# A minibinder against a methyl-accepting chemotaxis protein

The target was a methyl-accepting chemotaxis protein from Bacillales, or possibly one domain of it. Proteins of this family relay chemical signals that steer bacterial swimming.

Target sequence: MRSADFSHNSDGIRDIDLNAQEMQSQITELKNTSLRIRSIVGAVKEIADQTGLLALNASIEAARAGEQGAGFAIVAKEVSKLAAHTKDTVADIKELIGNSTLAANAVVHRIRLVKDSVAAVHEQADGTKEAFVDIVGKVVQSVQELERFMAEMQSLLEMTESIGQATNEVAASAERLNETALRV

Starting binder, 72 residues: FSEQDAYDMMFELKAAPALMYVLMSPGGPEFERRAEEFRQALKRVPDPEARQSLIAGAVSVRPELAEKLSDV

Folding the sequences together gives this model.
């Protein structure tokens, strides 16, 4: 494994961490937007309640006016229906917002799990780096041992040369002894 | 459903109380004030069809509103 591979892994882990932070920021913005929508929809409900009461009062006044209030009564009835429909719609929207908030919280939890997994991978990578450093150290030690062994081999070569010289001297001496004997 | 959708819904609904207040007014300065409030509320209604329906309802009960709402 090349040294560049370790550097590349660290960049990848940083990219994941940055992406996780961005996702958490986006979820926070989603939750803030949901709170604003909930507030606005609450105001809509209050207006619908007021509108319904006004429509009821208008219906009563239209009935008191008899035939002269017939057009007003029609408008009041339609406004009452609008108010009732609006309240039902608000209830549905509140439920959707609640479901969205639950989903957002689930995503935050998933982001936490991803961050924990990244931390575990980082710890394992650090352990791998330490093992590699140890291996390099052992290789350096082995090279030093080989250097000492080569020095010993050089000494052996020198000793072998000395033995060779001594052997040659013995052979020369033996030849001189043999020549002396032939004299005879 | 967006934050803008919620605002649109709010402003469309707000026109209904404004309509009821002007229709219940007996006349005079209070009618004029409430008619102006209704006109301003209508301008904030995003849906042109909703605006025209509200105008038609208002004018059907109080025809004098036709002139006041002509620019909406």
């Amino acid at each position: 494994m090349r040294s560049a591979d370790f550097s590349h892994n660290s960049d990848g882990i940083r990219d994941i961490d940055l992406n996780a932070q961005e996702m958490q920021s986006q979820i926070t913005e989603l939750k803030n937007t949901s709170l604003r929508i909930r507030s606005i929809v609450g105001a809509v409900k209050e207006i619908a309640d007021q509108t319904g009461l006004l429509a009821l009062n208008a219906s009563i006044e239209a009935a008191r006016a008899g035939e002269q209030g017939a057009g007003f009564a029609i408008v009041a009835k339609e406004v009452s229906k609008l108010a009732a429909h609006t309240k039902d719609t608000v209830a549905d929207i509140k439920e959707l917002i609640g479901n969205s908030t639950l989903a957002a919280n689930a995503v935050v939890h998933r982001i936490r799990l991803v961050k924990d997994s990244v931390a575990a991978v980082h710890e394992q990578a650090d352990g791998t780096k330490e093992a590699f450093v140890d291996i390099v150290g052992k290789v350096v030690q082995s090279v030093q041992e080989l250097e000492r062994f080569m020095a010993e081999m050089q000494s052996l070569l020198e000793m072998t040369e000395s033995i060779g010289q001594a052997t040659n001297e013995v052979a020369a001496s033996a030849e001189r002894l043999n020549e002396t004997a032939l004299r005879v | 459903f967006s934050e803008q959708d919620a605002y649109d819904m709010m402003f469309e609904l707000k026109a209904a109380p404004a309509l009821m207040y002007v229709l219940m007014s007996p006349g005079g300065p209070e009618f004029e004030r409430r008619a102006e409030e209704f006109r301003q509320a209508l301008k904030r209604v995003p849906d042109p069809e909703a605006r025209q329906s509200l105008i038609a309802g208002a004018v059907s009960v109080r025809p004098e509103l036709a002139e006041k709402l002509s620019d909406v």

The site was a long, mostly nonpolar helical surface. It ran from target R36, I37, I40 and I93 at one end, through V44, I47 and L82, to L54, F72 and V75 at the other, with polar Q50 and T51 along the way. The starting binder laid its first helix along this surface, with F1 reaching in from a loop and V61 from the third helix.

Binding was never measured, and every structure and outcome described here was computed. Each trial made substitutions in the incumbent, the best binder so far, and was compared with it.

Trial 1. K14L was predicted to bind better and became the incumbent. Binder position 14, in the first helix, lay against target I47 both before and after. Lysine offers such a neighbor a flexible chain ending in a charge, whereas leucine is entirely nonpolar, so the gain probably came from a better match at an existing contact.

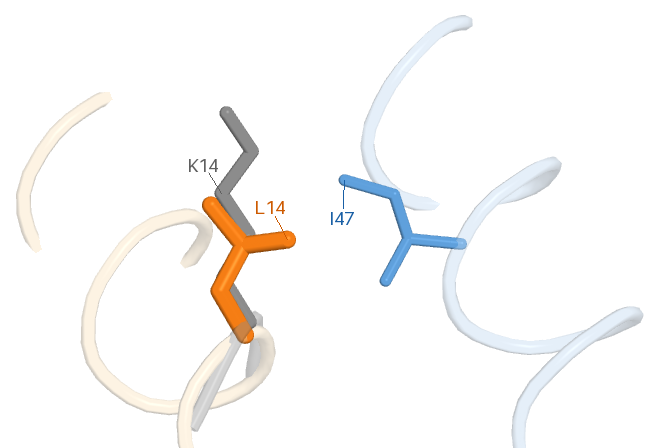
K14L is shown beside target I47, with the old side chain gray, the new one orange and target residues blue. In every panel, a dashed line is a polar contact in that particular model; only those that persist from model to model count as bonds in the text.

Trial 2. L13F with L23V was far inferior by the score and was discarded. Binder L13 had sat among target V44, I47, A48 and L82, and binder L23 against F72 and V75. The variant had no reliable placement on the target. Phenylalanine may have crowded the first site, or valine fallen short at the second, but the two effects could not be separated.

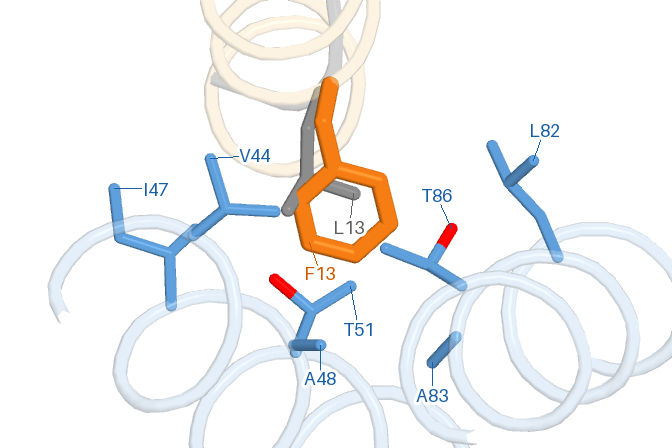
L13F is shown with target V44, I47, A48 and L82 among its neighbors.

Trial 3. M24Q outperformed the incumbent in silico and replaced it. Glutamine kept methionine's contact with target F72, and binder L19 gained one with target V75. Glutamine has similar reach but a polar tip, which may suit a partly exposed position at the end of the interface. A small adjustment of the helix could also have contributed.

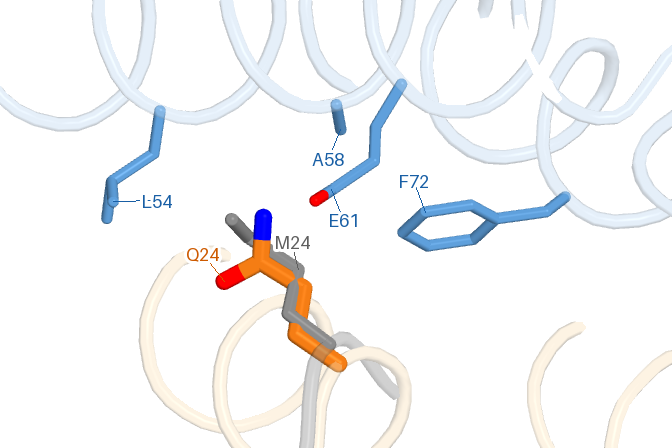
M24Q is shown with target L54, A58, E61 and F72.

Trial 4. A6L was predicted to destabilize the complex severely and was not kept. Binder A6 had rested against target I40, and with leucine there the model could not place the binder confidently. The added bulk may have been hard to accommodate in this particular sequence, though no contacts were available to show why.

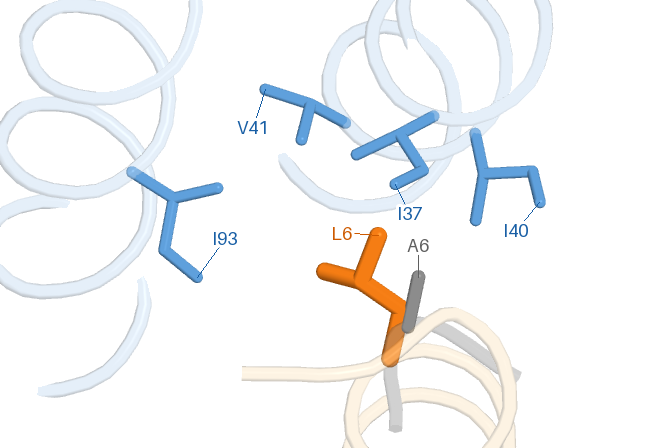
A6L is shown with target I37, I40, V41 and I93.

Trial 5. F1W and L23Y together underperformed by a wide margin in silico, and the incumbent stood. Binder F1 had touched target I37, V41 and I93, while L23 met F72 and V75 at the opposite end. Both substitutions added bulk and a polar group at nonpolar contacts. Either might explain why no dependable arrangement of the complex emerged.

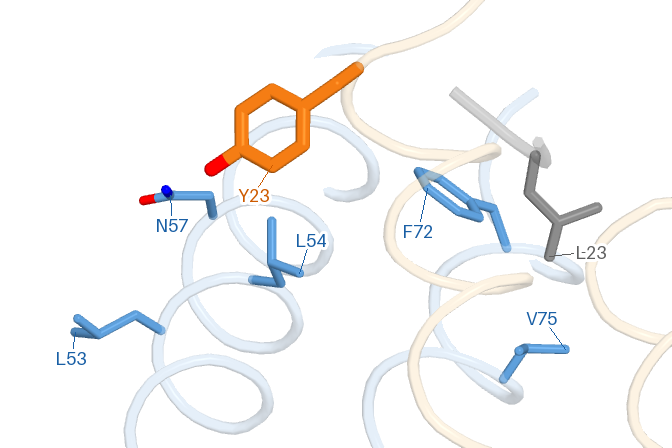
L23Y is shown near target L54, F72 and V75, with the variant laid onto the earlier design's pose.

Trial 6. L19I was predicted to bind much worse and was dropped. Binder L19 had contacted target V75, but the variant's position on the target was uncertain. Isoleucine matches leucine in size and branches closer to the backbone, which changes its reach and makes it less favorable in a helix. Shape therefore seemed to matter here as well as hydrophobicity.

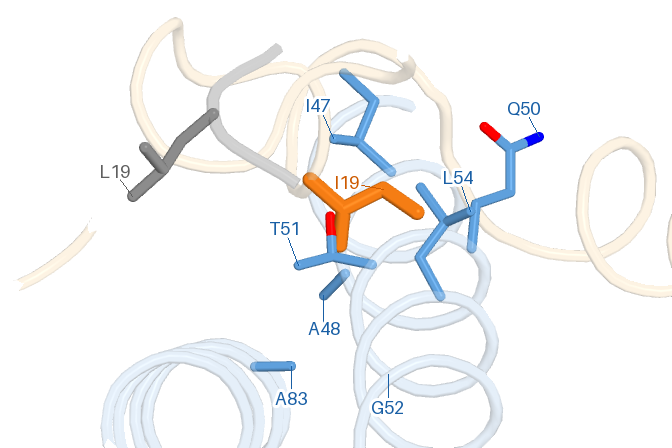
L19I is shown with target residues including Q50, T51 and L54, with the variant laid onto the earlier design's pose.

Trial 7. M9L proved markedly inferior by the score and was set aside. Binder M9 had reached target V44, T89 and I93, and its replacement left no trustworthy model of the complex. A slender, flexible methionine can thread between neighbors where the shorter, forked leucine may not fit.

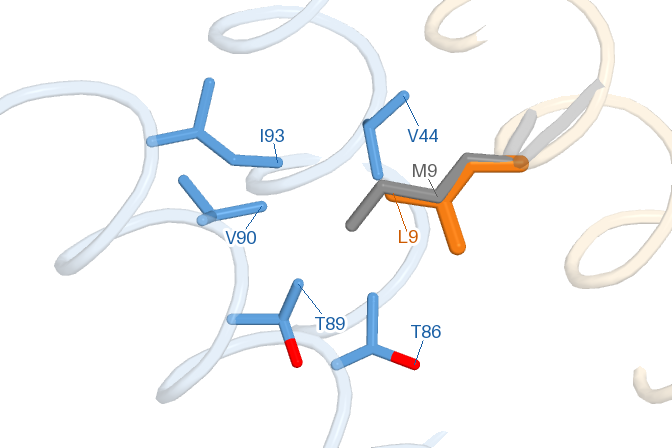
M9L is shown with target V44, T86, T89, V90 and I93.

Trial 8. E12K with P17M was predicted to stabilize the complex, and both were carried forward. Binder E12 had made no steady target contact, whereas lysine lay against target L82, presumably through its hydrocarbon stem. Methionine kept proline's contact with target T51 and added Q50, and binder L13 also gained T51. Removing a proline restores a backbone hydrogen-bond donor and may have regularized the helix, but neither substitution could be credited alone.

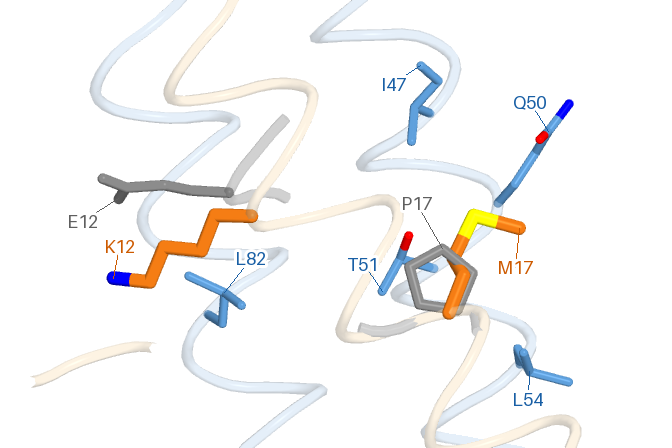
P17M and E12K are shown with target I47, Q50, T51, L54 and L82.

Trial 9. E3S with L13I was predicted to bind far worse, and neither was retained. Binder E3 had formed a salt bridge with target R36 and touched I37 and I40, while L13 lay among target I47, A48, T51, L82 and T86. The variant could not be positioned with confidence. Serine could not supply the charge pair, and isoleucine reshaped a closely surrounded side chain, so either was a plausible cause.

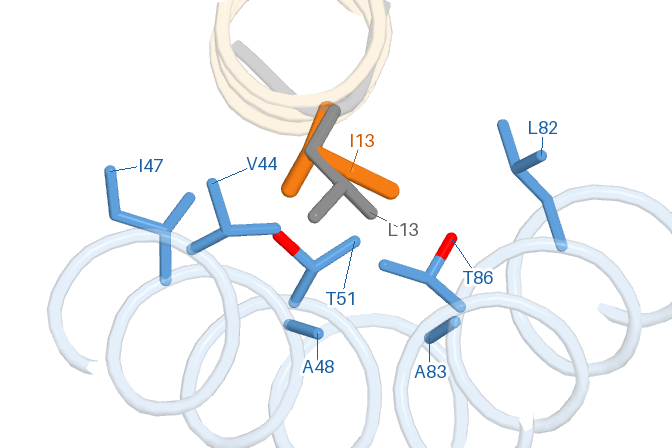
L13I is shown with target residues including I47, A48, T51, L82 and T86.

Trial 10. L14Q with L23W fell far below the incumbent by the score and was rejected. Glutamine still met target I47, and tryptophan still met F72 and V75. Nearby, however, binder L19 lost target V75, and binder M20 and Q24 both lost F72, although M20 gained target A55. The large indole may have displaced its neighbors, while glutamine may have given up the advantage of a nonpolar partner for I47.

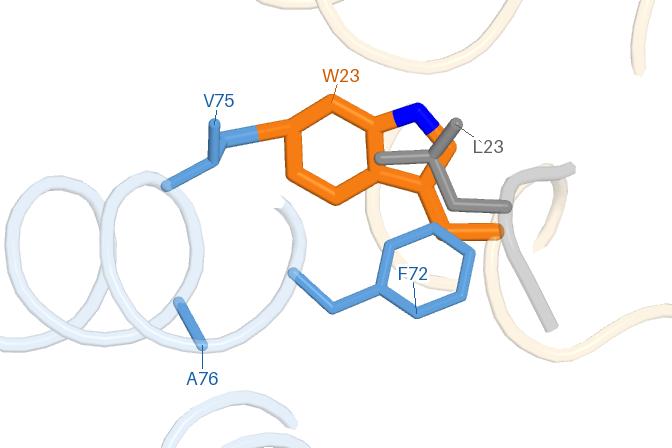
L23W is shown with target F72, V75 and A76.

Trial 11. Y7S greatly underperformed in silico and was not adopted. Binder Y7 had covered target I40, whereas serine made no steady contact. Binder E3 also lost its packing against target R36, and distant binder V61 lost F72. A small polar residue apparently left I40 poorly covered and may have loosened the binder's seating as a whole.

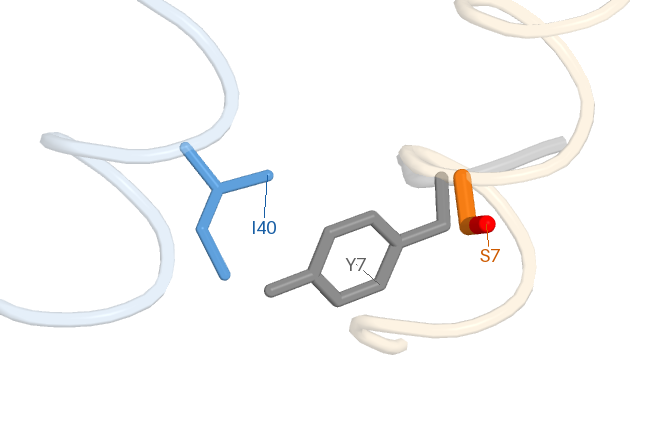
Y7S is shown beside target I40.

Trial 12. Y7L was about level by the score, so the incumbent kept its tyrosine. Leucine preserved the contact with target I40, although binder M17 lost its contact with target T51. Taken with the serine result, this suggested that position 7 needed enough nonpolar bulk to reach I40, without requiring a ring or a hydroxyl.

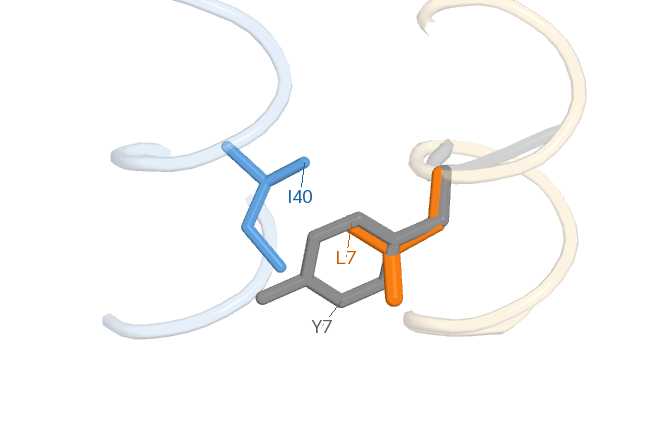
Y7L is shown beside target I40.

Trial 13. M10I with V61H was predicted to destabilize the complex greatly and was discarded. Isoleucine retained binder M10's contacts with target V44 and I47, and histidine retained binder V61's with G71 and F72. Only binder L14's contact with I47 was lost. Branching at position 10 or polarity at 61 may have hurt, but the contacts did little to explain so large a decline.

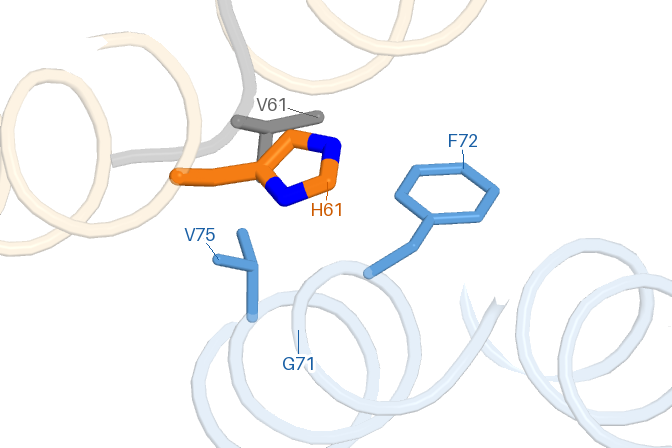
V61H is shown with target G71, F72 and V75.

Trial 14. E3R with M9L was much inferior by the score, leaving the incumbent unchanged. No credible placement was found. Arginine put a positive charge where binder E3 had paired with target R36, and leucine again replaced the methionine that met target V44, T89 and I93. Since M9L had been very damaging alone in trial 7, the cost of the charge reversal remained unknown.

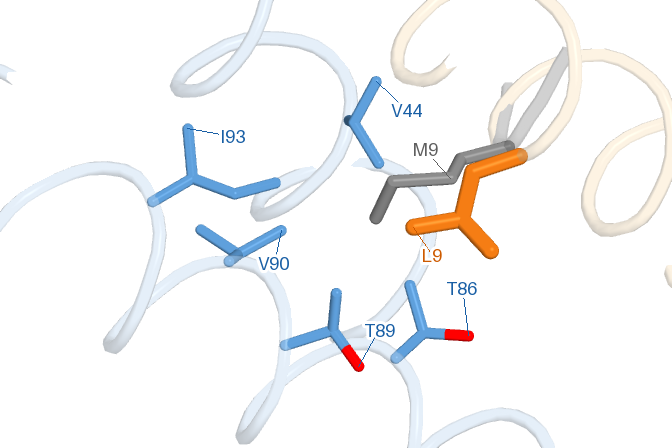
M9L is shown with target V44, T86, T89, V90 and I93.

Trial 15. A6N with L19M was predicted to bind far worse and went no further. Binder A6 had touched target I40 and binder L19 had touched V75, but the variant's pose was too uncertain to read. Asparagine is polar and a poor helix former, while methionine lacks leucine's branched shape. Either could have been responsible.

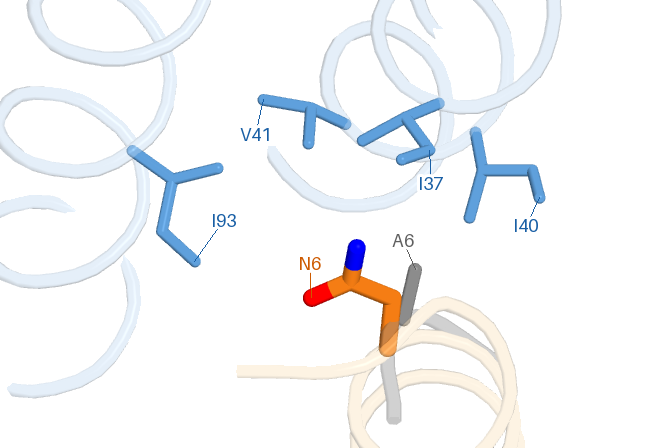
A6N is shown with target I37, I40, V41 and I93.

Trial 16. M17I underperformed heavily in silico, and methionine stayed. Binder position 17 kept target T51 but exchanged Q50 for L54, and binder V61 lost target F72. A new nonpolar contact was evidently not enough. Branching next to the backbone may have fitted this partly polar patch less well than a long, flexible side chain.

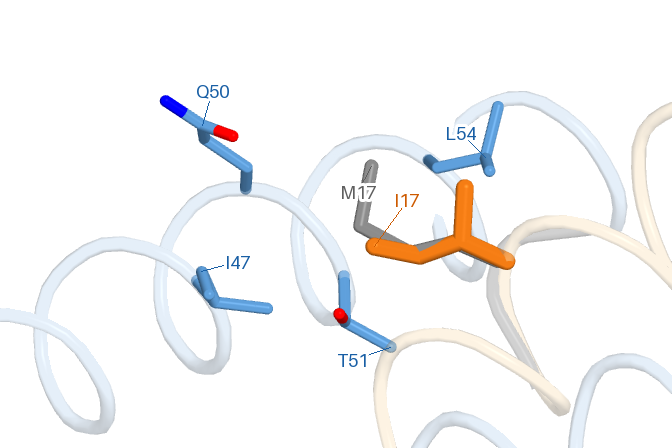
M17I is shown with target I47, Q50, T51 and L54.

Trial 17. M10H was predicted to destabilize the complex substantially and was rejected. Binder M10 had spanned target V44 and I47, whereas histidine reached only I47, and binder L19 lost target V75. A rigid, polar ring was probably a poor substitute for a pliable chain against these aliphatic residues.

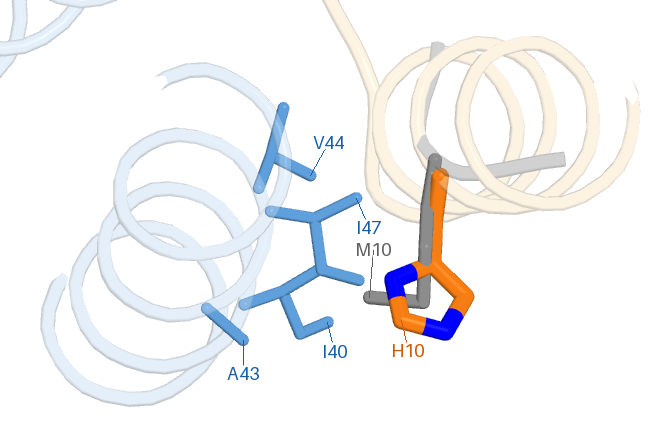
M10H is shown with target I40, A43, V44 and I47.

Trial 18. A6L with M17Q was superior by the score and became the incumbent. Binder L6 kept target I40 and added V41, while binder F1 lost V41 and binder M9 traded target V44 for T86. Binder Q17 no longer touched target Q50, but lay against T51 and L54 and formed hydrogen bonds to T51 and the backbone of target I47. These bonds may have anchored the helix well enough to accommodate the leucine, which had fared so poorly in trial 4. However, E12K and the loss of P17 had also intervened, so the gain could not be assigned to either substitution.

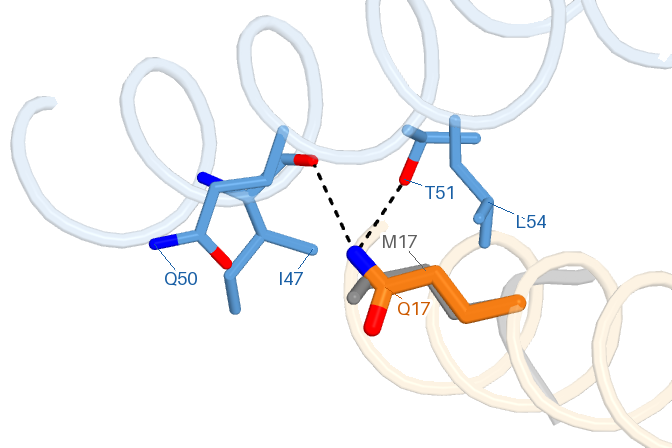
M17Q is shown with target I47, Q50, T51 and L54.

The design from trial 18 was the best overall. It differed from the start by A6L, E12K, K14L, P17Q and M24Q, had a confidently modelled interface, and was predicted to bind far better.

Final binder: FSEQDLYDMMFKLLAAQALMYVLQSPGGPEFERRAEEFRQALKRVPDPEARQSLIAGAVSVRPELAEKLSDV

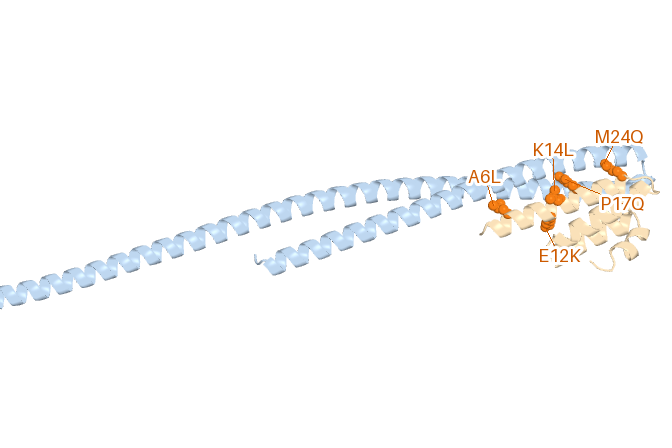
The whole final complex is shown with the target pale blue, the binder pale orange and the side chains that differ from the start as orange spheres.

The predictions favored a long helix with closely fitted nonpolar side chains. At one end, binder F1 covered target I37 and I93, and a large nonpolar residue at binder position 7 covered I40, with binder L6 tolerated beside it only in the final combination. In the middle, flexible methionines were preferred at binder positions 9 and 10, along with leucine at 14 against target I47 and a retained L13 between target I47 and L82. At the far end, binder L19, M20, L23 and V61 gathered around target F72 and V75.

Polar side chains were favored at selected binder positions: glutamine at 24 beside target F72 and, as parts of paired substitutions, lysine at 12 beside target L82 and glutamine at 17 bonding to target T51 and the I47 backbone. Binder E3 kept its salt bridge with target R36, though its value was never isolated.

The clearest choices to avoid in the binder were serine at 7, leucine at 9, histidine at 10, and isoleucine at 17 or 19. Every variant altering L13 or L23 also fared much worse, although each carried a second substitution. In these predictions, the target favored side chains of the proper reach and branching, and hydrophobicity alone was not enough.